Side chains at the interface of a minibinder and L-fucose mutarotase

The surface of L-fucose mutarotase that this binder covers is largely hydrophobic, made up of a short strand, a leucine-rich loop and the faces of two helices. The binder is a helical miniprotein of 75 residues. All structures and effects described here come from computational prediction, and none has been confirmed by experiment.

Target sequence: MLYGPMTHPQFLRALAAAGHGSKILLADANYPHTTGVNPRCELISLNLAPGLLDVSQVLDVLKRTIPIERAEIMTPAPDADPVEIPIHDEFRAALPGVEFGEISRWDFYDAAREENVGIIVATGEQRLYGNLLLTVGVRQPGE

Starting binder sequence: DETMRRTSEAVRKAVEEVVSEREIEEIIDAFEWILEFFKNDEKLRRKLLEIASNASAQEIPQMYDVIMNFRAFAQ

Folding the sequences together gives this model.
């Protein structure tokens, strides 16, 4: 059940079929949107142009529409050099009170293909490691 | 709103030879909607204007489809 007036028919159908505990992938521009998910995953194209829409812009809308109970971010492969990934700080700031997990790059592809990932949203996000895997929570009464 | 006016003019110029006046109005309405949605993000609004100003007659309808996806998603 949605918090507010979402009218996207494909999204509403996919969310209703999947239910709580299912996952939504907000994919950056580098993610293989058609081959990096399972065959039943619904693709919603919001990649307007390079850099637009970015993942944070899509997330801002989505978090006001559905309950989010968990977020998982893609981290570099274990043997990669340590790097700062400022977009992850941006995601954490945008989702206060939401549990975050980290999945290394190669494991992230496996996680995104799992059958409970029902929706992939293609974005124009140009920043590396900008993929965000969200777990749909349970709507609270009165909200 | 100078950005909105310039974007609407750029969109019209890009597609006026290939789509009907009714289609032009629908496409402009979509671009105006997304610019209003991001009214507080001047950097993004300028980027949208730049993209629209450089877009081909084929690219504008593709952008329209994505904007309408986002509008349905965001409403």
């Amino acid at each position: 059940m949605l918090y507010g007036p979402m009218t996207h028919p494909q999204f509403l159908r996919a969310l209703a079929a999947a239910g709580h505990g299912s996952k939504i992938l907000l994919a950056d521009a580098n993610y293989p949107h058609t081959t990096g998910v399972n065959p039943r995953c619904e693709l919603i194209s919001l990649n307007l142009a390079p850099g637009l829409l970015d993942v944070s812009q899509v997330l801002d809308v989505l978090k006001r529409t559905i309950p989010i109970e968990r977020a998982e971010i893609m981290t570099p492969a274990p043997d990669a050099d340590p790097v700062e990934i400022p977009i992850h700080d941006e995601f954490r700031a945008a989702l206060p009170g939401v549990e975050f997990g980290e999945i290394s790059r190669w494991d992230f592809y496996d996680a995104a293909r799992e059958e409970n990932v029902g929706i992939i949203v293609a974005t124009g996000e140009q920043r590396l490691y900008g993929n965000l895997l969200l777990t749909v929570g349970v709507r609270q009464p009165g909200e | 709103d100078e950005t909105m006016r310039r974007t609407s003019e750029a969109v019209r110029k890009a597609v006026e030879e290939v789509v009907s006046e009714r289609e032009i109005e629908e496409i402009i309405d979509a671009f105006e909607w997304i610019l209003e949605f991001f009214k507080n993000d001047e950097k993004l609004r300028r980027k949208l204007l730049e993209i629209a100003s450089n877009a081909s007659a084929q690219e504008i309808p593709q952008m329209y489809d994505v904007i309408m996806n986002f509008r349905a998603f965001a409403q």

At the start, the binder's fourth helix lies across the strand, the beginning of the loop and both target helices. Its third helix meets the loop around target Leu52, and its second reaches target Leu53, Gln57 and Val61. Each round makes one edit to the current lead, the best design so far.

Round 1 tries Val66→Glu, which is expected to reduce affinity. Binder Val66, on the fourth helix, rests against target Leu46 and Leu48, whereas the glutamate variant cannot be placed on the target with confidence. Its contacts are therefore unknown, but burying a charge between leucines is probably costly.

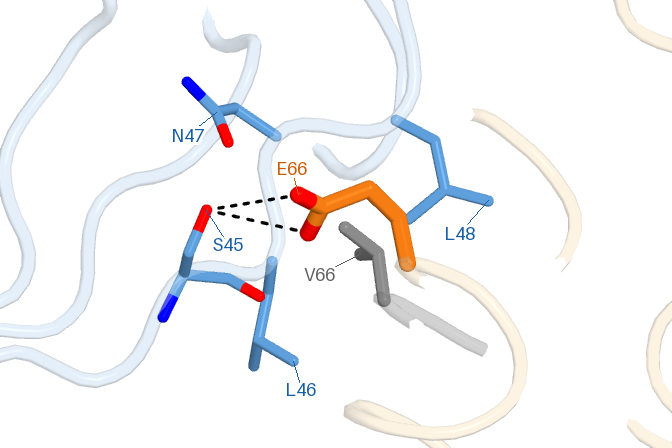
Val66→Glu beside target Ser45, Leu46, Asn47 and Leu48, with the old side chain in gray, the new one in orange and target residues in blue. Only one of the repeated predictions is pictured each time, with dashes for its possible hydrogen bonds; the discussion ignores those that don't recur across predictions.

In round 2, Met63→Tyr leaves predicted affinity about the same. Either side chain reaches from the fourth helix to target Leu48. Elsewhere, binder Asn69 gains a hydrogen bond to the backbone of target Met6 and binder Gln75 meets target His8, while binder Ala74 loses contact with target Val61. The exchange brings no net advantage, and methionine stays.

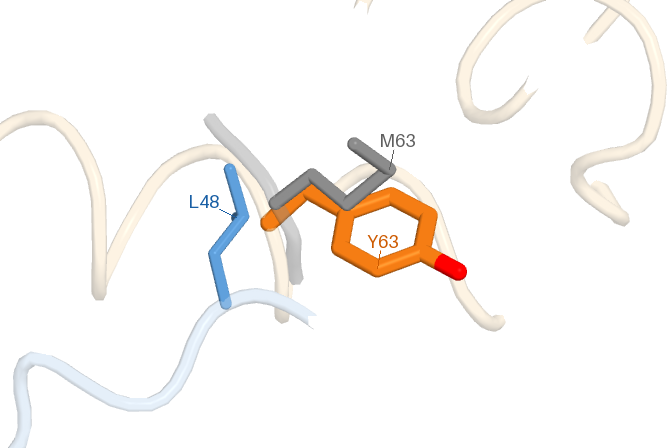
Met63→Tyr next to target Leu48.

Round 3 brings Phe73→Leu, which is expected to enhance affinity. Near the end of the fourth helix, the phenylalanine occupies a pocket lined by target Phe11, Leu46, Val58, Val61 and Leu62. Leucine keeps only Phe11, Val61 and Leu62, but its neighbors engage more: binder Val66 meets target Ser45, binder Ala72 meets target Leu12, and binder Asn69 hydrogen-bonds to the backbone of target His8. A smaller hydrophobic side chain may let the whole helix settle more closely. This variant becomes the current lead.

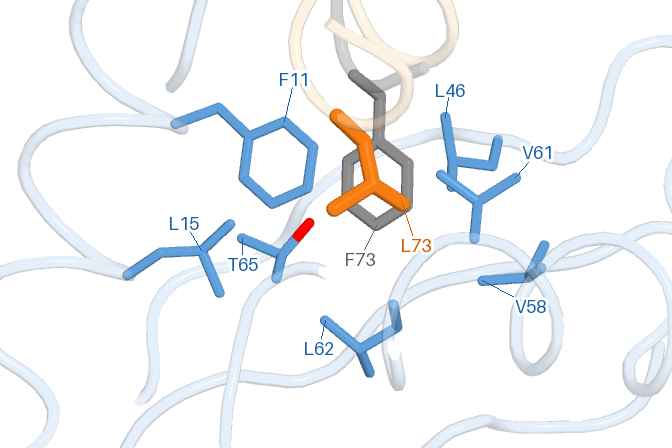
Phe73→Leu among target Phe11, Leu15, Leu46, Val58, Val61, Leu62 and Thr65.

Phe70→Asp, in round 4, is expected to reduce affinity sharply. In the current lead, this fourth-helix ring lies against target Leu53 and Val61. With aspartate, no reliable binding arrangement emerges. A short, charged side chain presumably cannot cover that nonpolar surface, and would have to shed water to approach it.

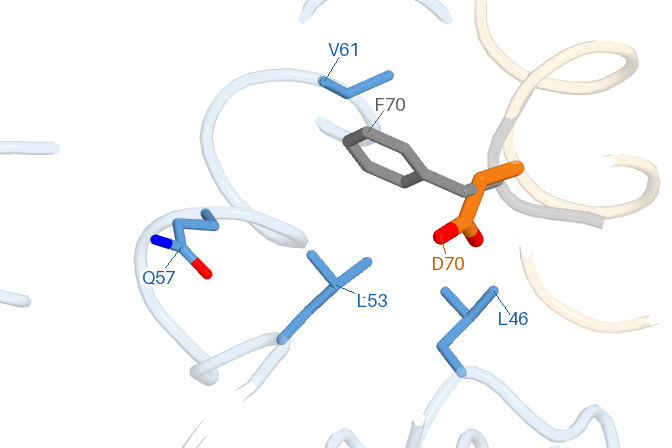
Phe70→Asp, with the variant laid onto the earlier design's pose, near target Leu46, Leu53, Gln57 and Val61.

Round 5 tests Gln58→Glu, and expected affinity is essentially unchanged. The glutamine sits in a binder loop and only grazes target Tyr3, and glutamate makes no lasting contact. A charge at this margin can probably remain in water. The edit is not kept.

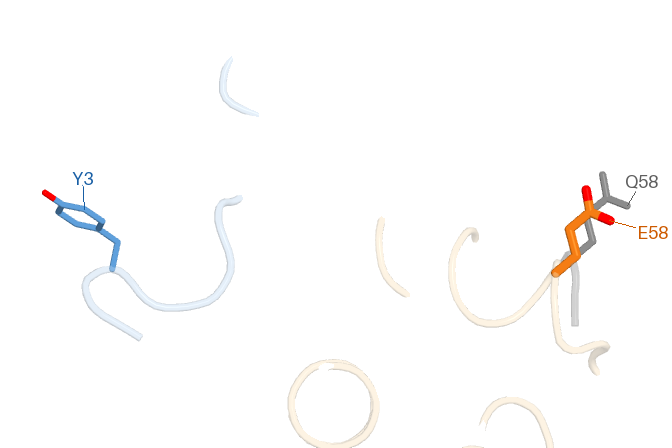
Gln58→Glu with target Tyr3.

In round 6, Ile34→Ser is expected to reduce affinity greatly. The isoleucine, on the second helix, only brushes target Leu48. Serine has no persistent target contact, and binder Asn69 loses its hydrogen bond to the backbone of target His8. The direct contacts hardly explain so large an effect. One possibility is that isoleucine braces the binder's own helices, holding other interface residues in position.

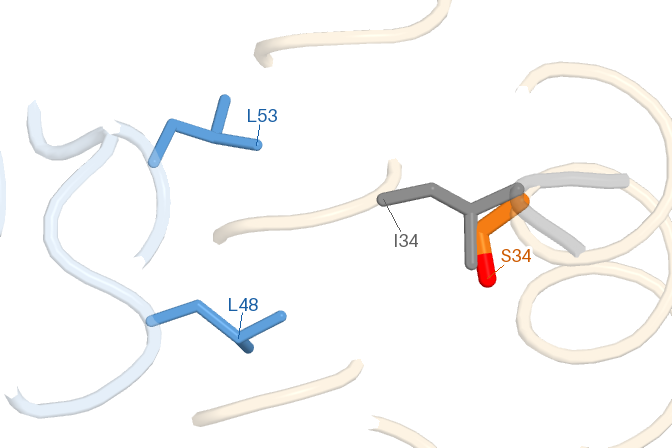
Ile34→Ser with target Leu48 and Leu53.

The edit in round 7, Asn69→Phe, is expected to reduce affinity by a wide margin. From the fourth helix, asparagine hydrogen-bonds to the backbone of target His8 and Ser45 and touches target Ile44. Phenylalanine instead lies against target Met6, Thr7 and His8, and binder Val66 parts from target Ser45. The ring cannot satisfy polar backbone groups as an amide does, and its new packing apparently fails to compensate.

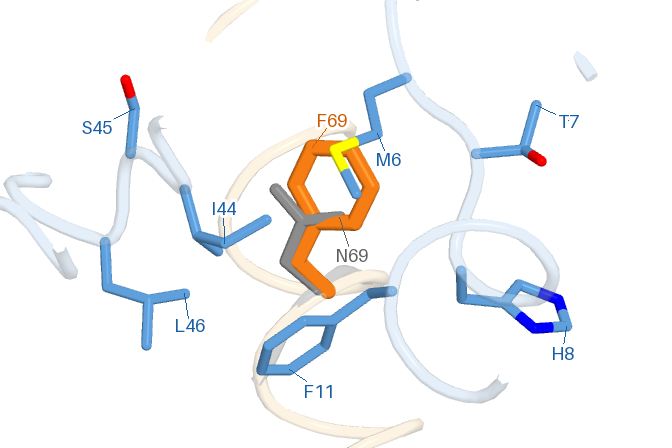
Asn69→Phe among target Met6, Thr7, His8, Phe11, Ile44, Ser45 and Leu46.

Round 8 returns to the binder loop with Gln58→Leu, which has no appreciable effect on predicted affinity. Leucine forms no stable contact in place of the glancing one with target Tyr3. Binder Met68 reaches target Pro5, and binder Asn69 trades its backbone partner at target His8 for Met6, while binder Ala72 and Leu73 lose target Leu12 and Leu62, respectively. Neither a negative charge nor a hydrophobic group seems to matter here, and glutamine remains.

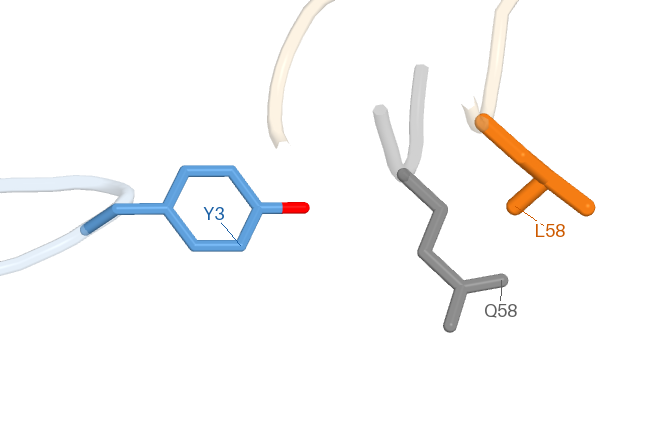
Gln58→Leu with target Tyr3.

Met63→Ile, in round 9, is expected to reduce affinity. Isoleucine touches target Leu48 as methionine does, but binder Ile67, a helical turn away, no longer reaches that leucine. Because the larger tyrosine is tolerated in round 2, bulk alone is an unlikely cause. Isoleucine branches close to the backbone, and that shape may disturb the shared packing.

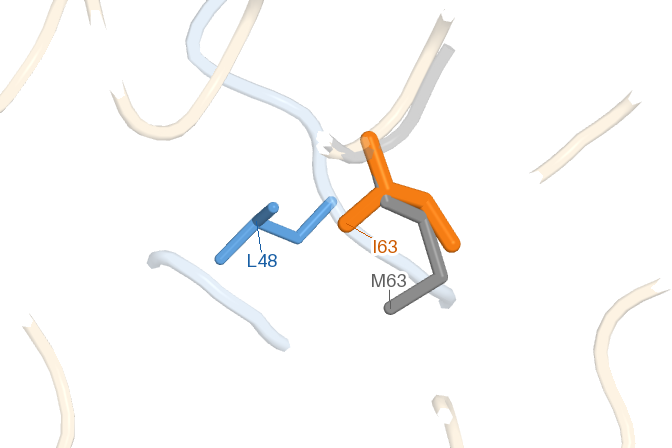
Met63→Ile next to target Leu48.

Round 10 introduces Gln62→Arg, which is expected to enhance affinity. Early in the fourth helix, the glutamine has only a faint contact with target Tyr3. Arginine hydrogen-bonds to the backbone of target Asn47 and Leu48. Its long side chain ends in a guanidinium group well suited to backbone carbonyls, so it plausibly secures the loop beside the hydrophobic contacts. The current lead now carries Arg62 along with Leu73.

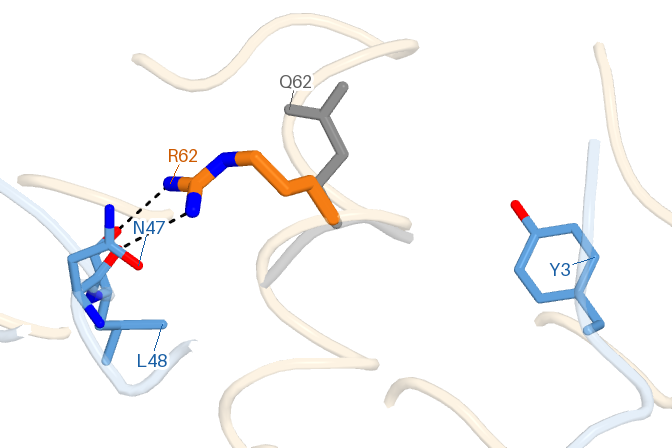
Gln62→Arg with target Tyr3, Asn47 and Leu48.

In round 11, Ala74→Trp is expected to reduce affinity. The alanine, at the end of the fourth helix, just reaches target Val61. Tryptophan lies against target Val61 and Arg64, and its backbone hydrogen-bonds to that arginine. These added contacts do not explain the loss, though the large ring may be awkward to accommodate. Alanine is retained.

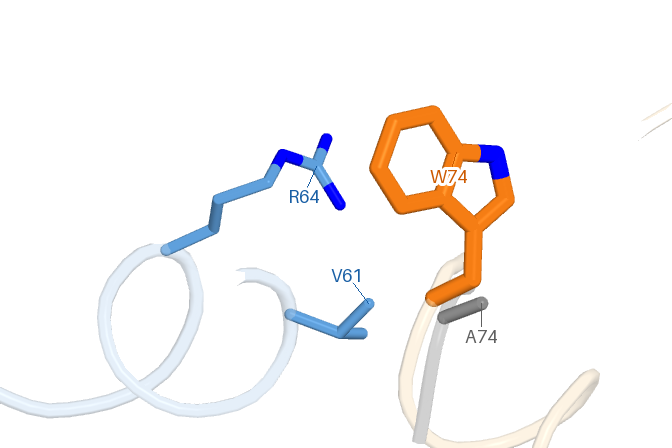
Ala74→Trp beside target Val61 and Arg64.

Val66→Ser follows in round 12 and is expected to reduce affinity substantially. Valine contacts target Ser45, Leu46 and Leu48. Serine keeps the leucines but loses Ser45, and binder Met63 comes away from target Leu48. A small, polar side chain probably fills this hydrophobic space poorly.

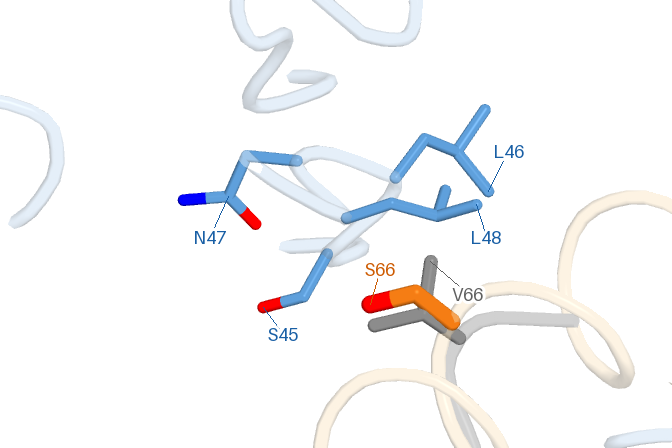
Val66→Ser beside target Ser45, Leu46, Asn47 and Leu48.

Round 13 makes the edit Phe38→Ile, which is expected to reduce affinity steeply. The second-helix phenylalanine rests on target Leu53, whereas isoleucine meets target Leu52 and the binder shifts on the surface. Binder Leu48 loses target Leu52, and binder Arg62 and Asn69 lose their hydrogen bonds to the backbone of target Asn47 and Ser45, respectively. The ring appears to help set the position on which distant contacts depend.

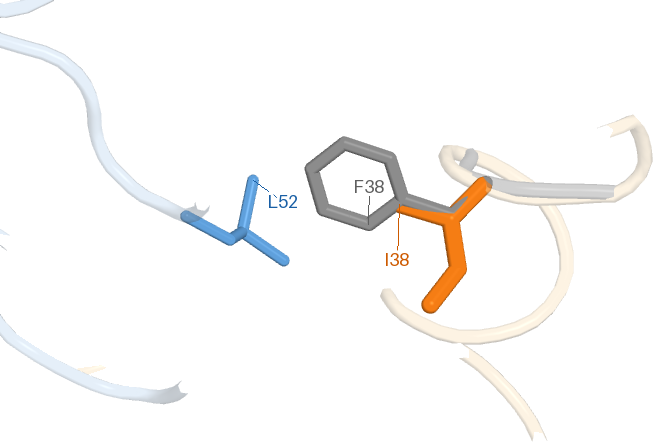
Phe38→Ile near target Leu52, with the old binder laid onto the new pose.

In round 14, Val66→Ala is expected to reduce affinity strongly. Like serine, alanine still touches target Leu46 and Leu48 but not Ser45. Since alanine is nonpolar, polarity cannot be the whole explanation at this position. Together, the glutamate, serine and alanine variants suggest a need for both the volume and the hydrophobic character of valine.

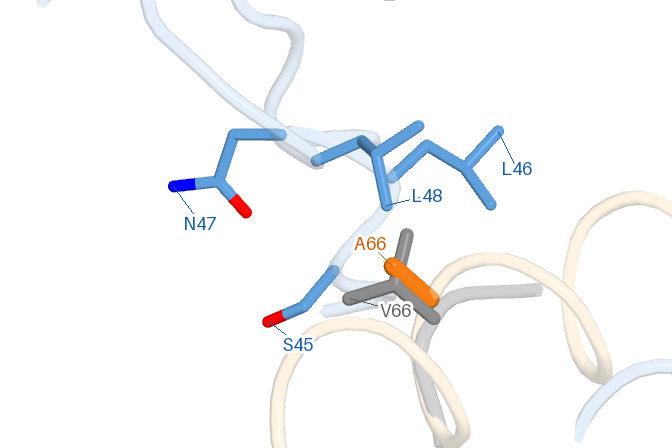
Val66→Ala beside target Ser45, Leu46, Asn47 and Leu48.

Leu44→Thr, the edit in round 15, is expected to enhance affinity. The leucine, on the binder's third helix, lies against target Leu52. Threonine preserves that contact and adds a hydrogen bond to target Gln57. With both a methyl group and a hydroxyl, it seems to suit a spot where nonpolar and polar surfaces meet. Thr44 joins the current lead.

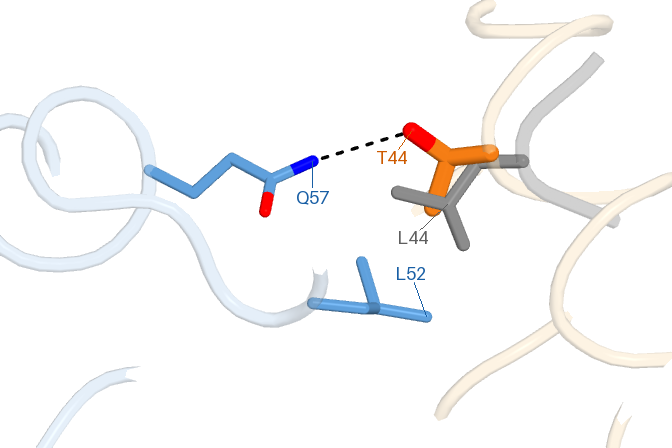
Leu44→Thr with target Leu52 and Gln57.

Round 16 tries Glu23→Lys, and predicted affinity holds about level. Neither side chain at this second-helix position stays in contact with the target, which is probably why reversing the charge matters so little. The edit is not carried forward.

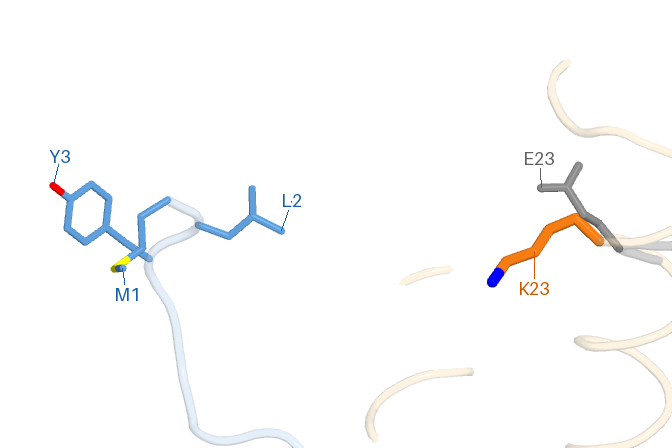
Glu23→Lys with target Met1, Leu2 and Tyr3.

The best design of the series carries Leu44→Thr + Gln62→Arg + Phe73→Leu. Together these edits are expected to enhance affinity greatly over the start, and the interface is modelled with confidence.

Final binder sequence: DETMRRTSEAVRKAVEEVVSEREIEEIIDAFEWILEFFKNDEKTRRKLLEIASNASAQEIPRMYDVIMNFRALAQ

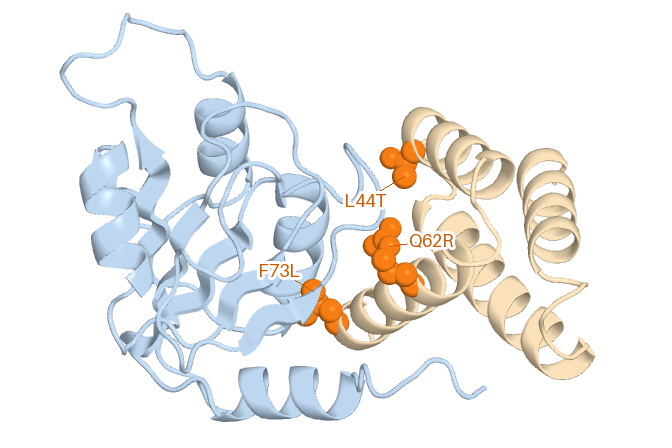
The whole final complex, with the target in pale blue, the binder in pale orange and the side chains that differ from the start as orange spheres.

Against this target, the predictions favor a closely fitted hydrophobic face centered on the binder's fourth helix. Valine at binder position 66 fits against target Ser45, Leu46 and Leu48, phenylalanine at 70 covers target Leu53 and Val61, and leucine at 73 suits the pocket by target Phe11 better than phenylalanine does. Position 63 accepts methionine or tyrosine, and position 74 does better with alanine than with tryptophan. On the binder's second helix, the aromatic Phe38 and the hydrophobic Ile34 appear to hold this arrangement in place.

Around that face, the predictions favor polar side chains with definite partners: binder Arg62 and Asn69 for the target backbone, and binder Thr44 for target Gln57. Binder positions 23 and 58 are indifferent to the edits tried. The changes predicted to be worth avoiding are a negative charge at 66 or 70, a small side chain at 34 or 66, isoleucine at 38 or 63, and a bulky ring at 69 or 74.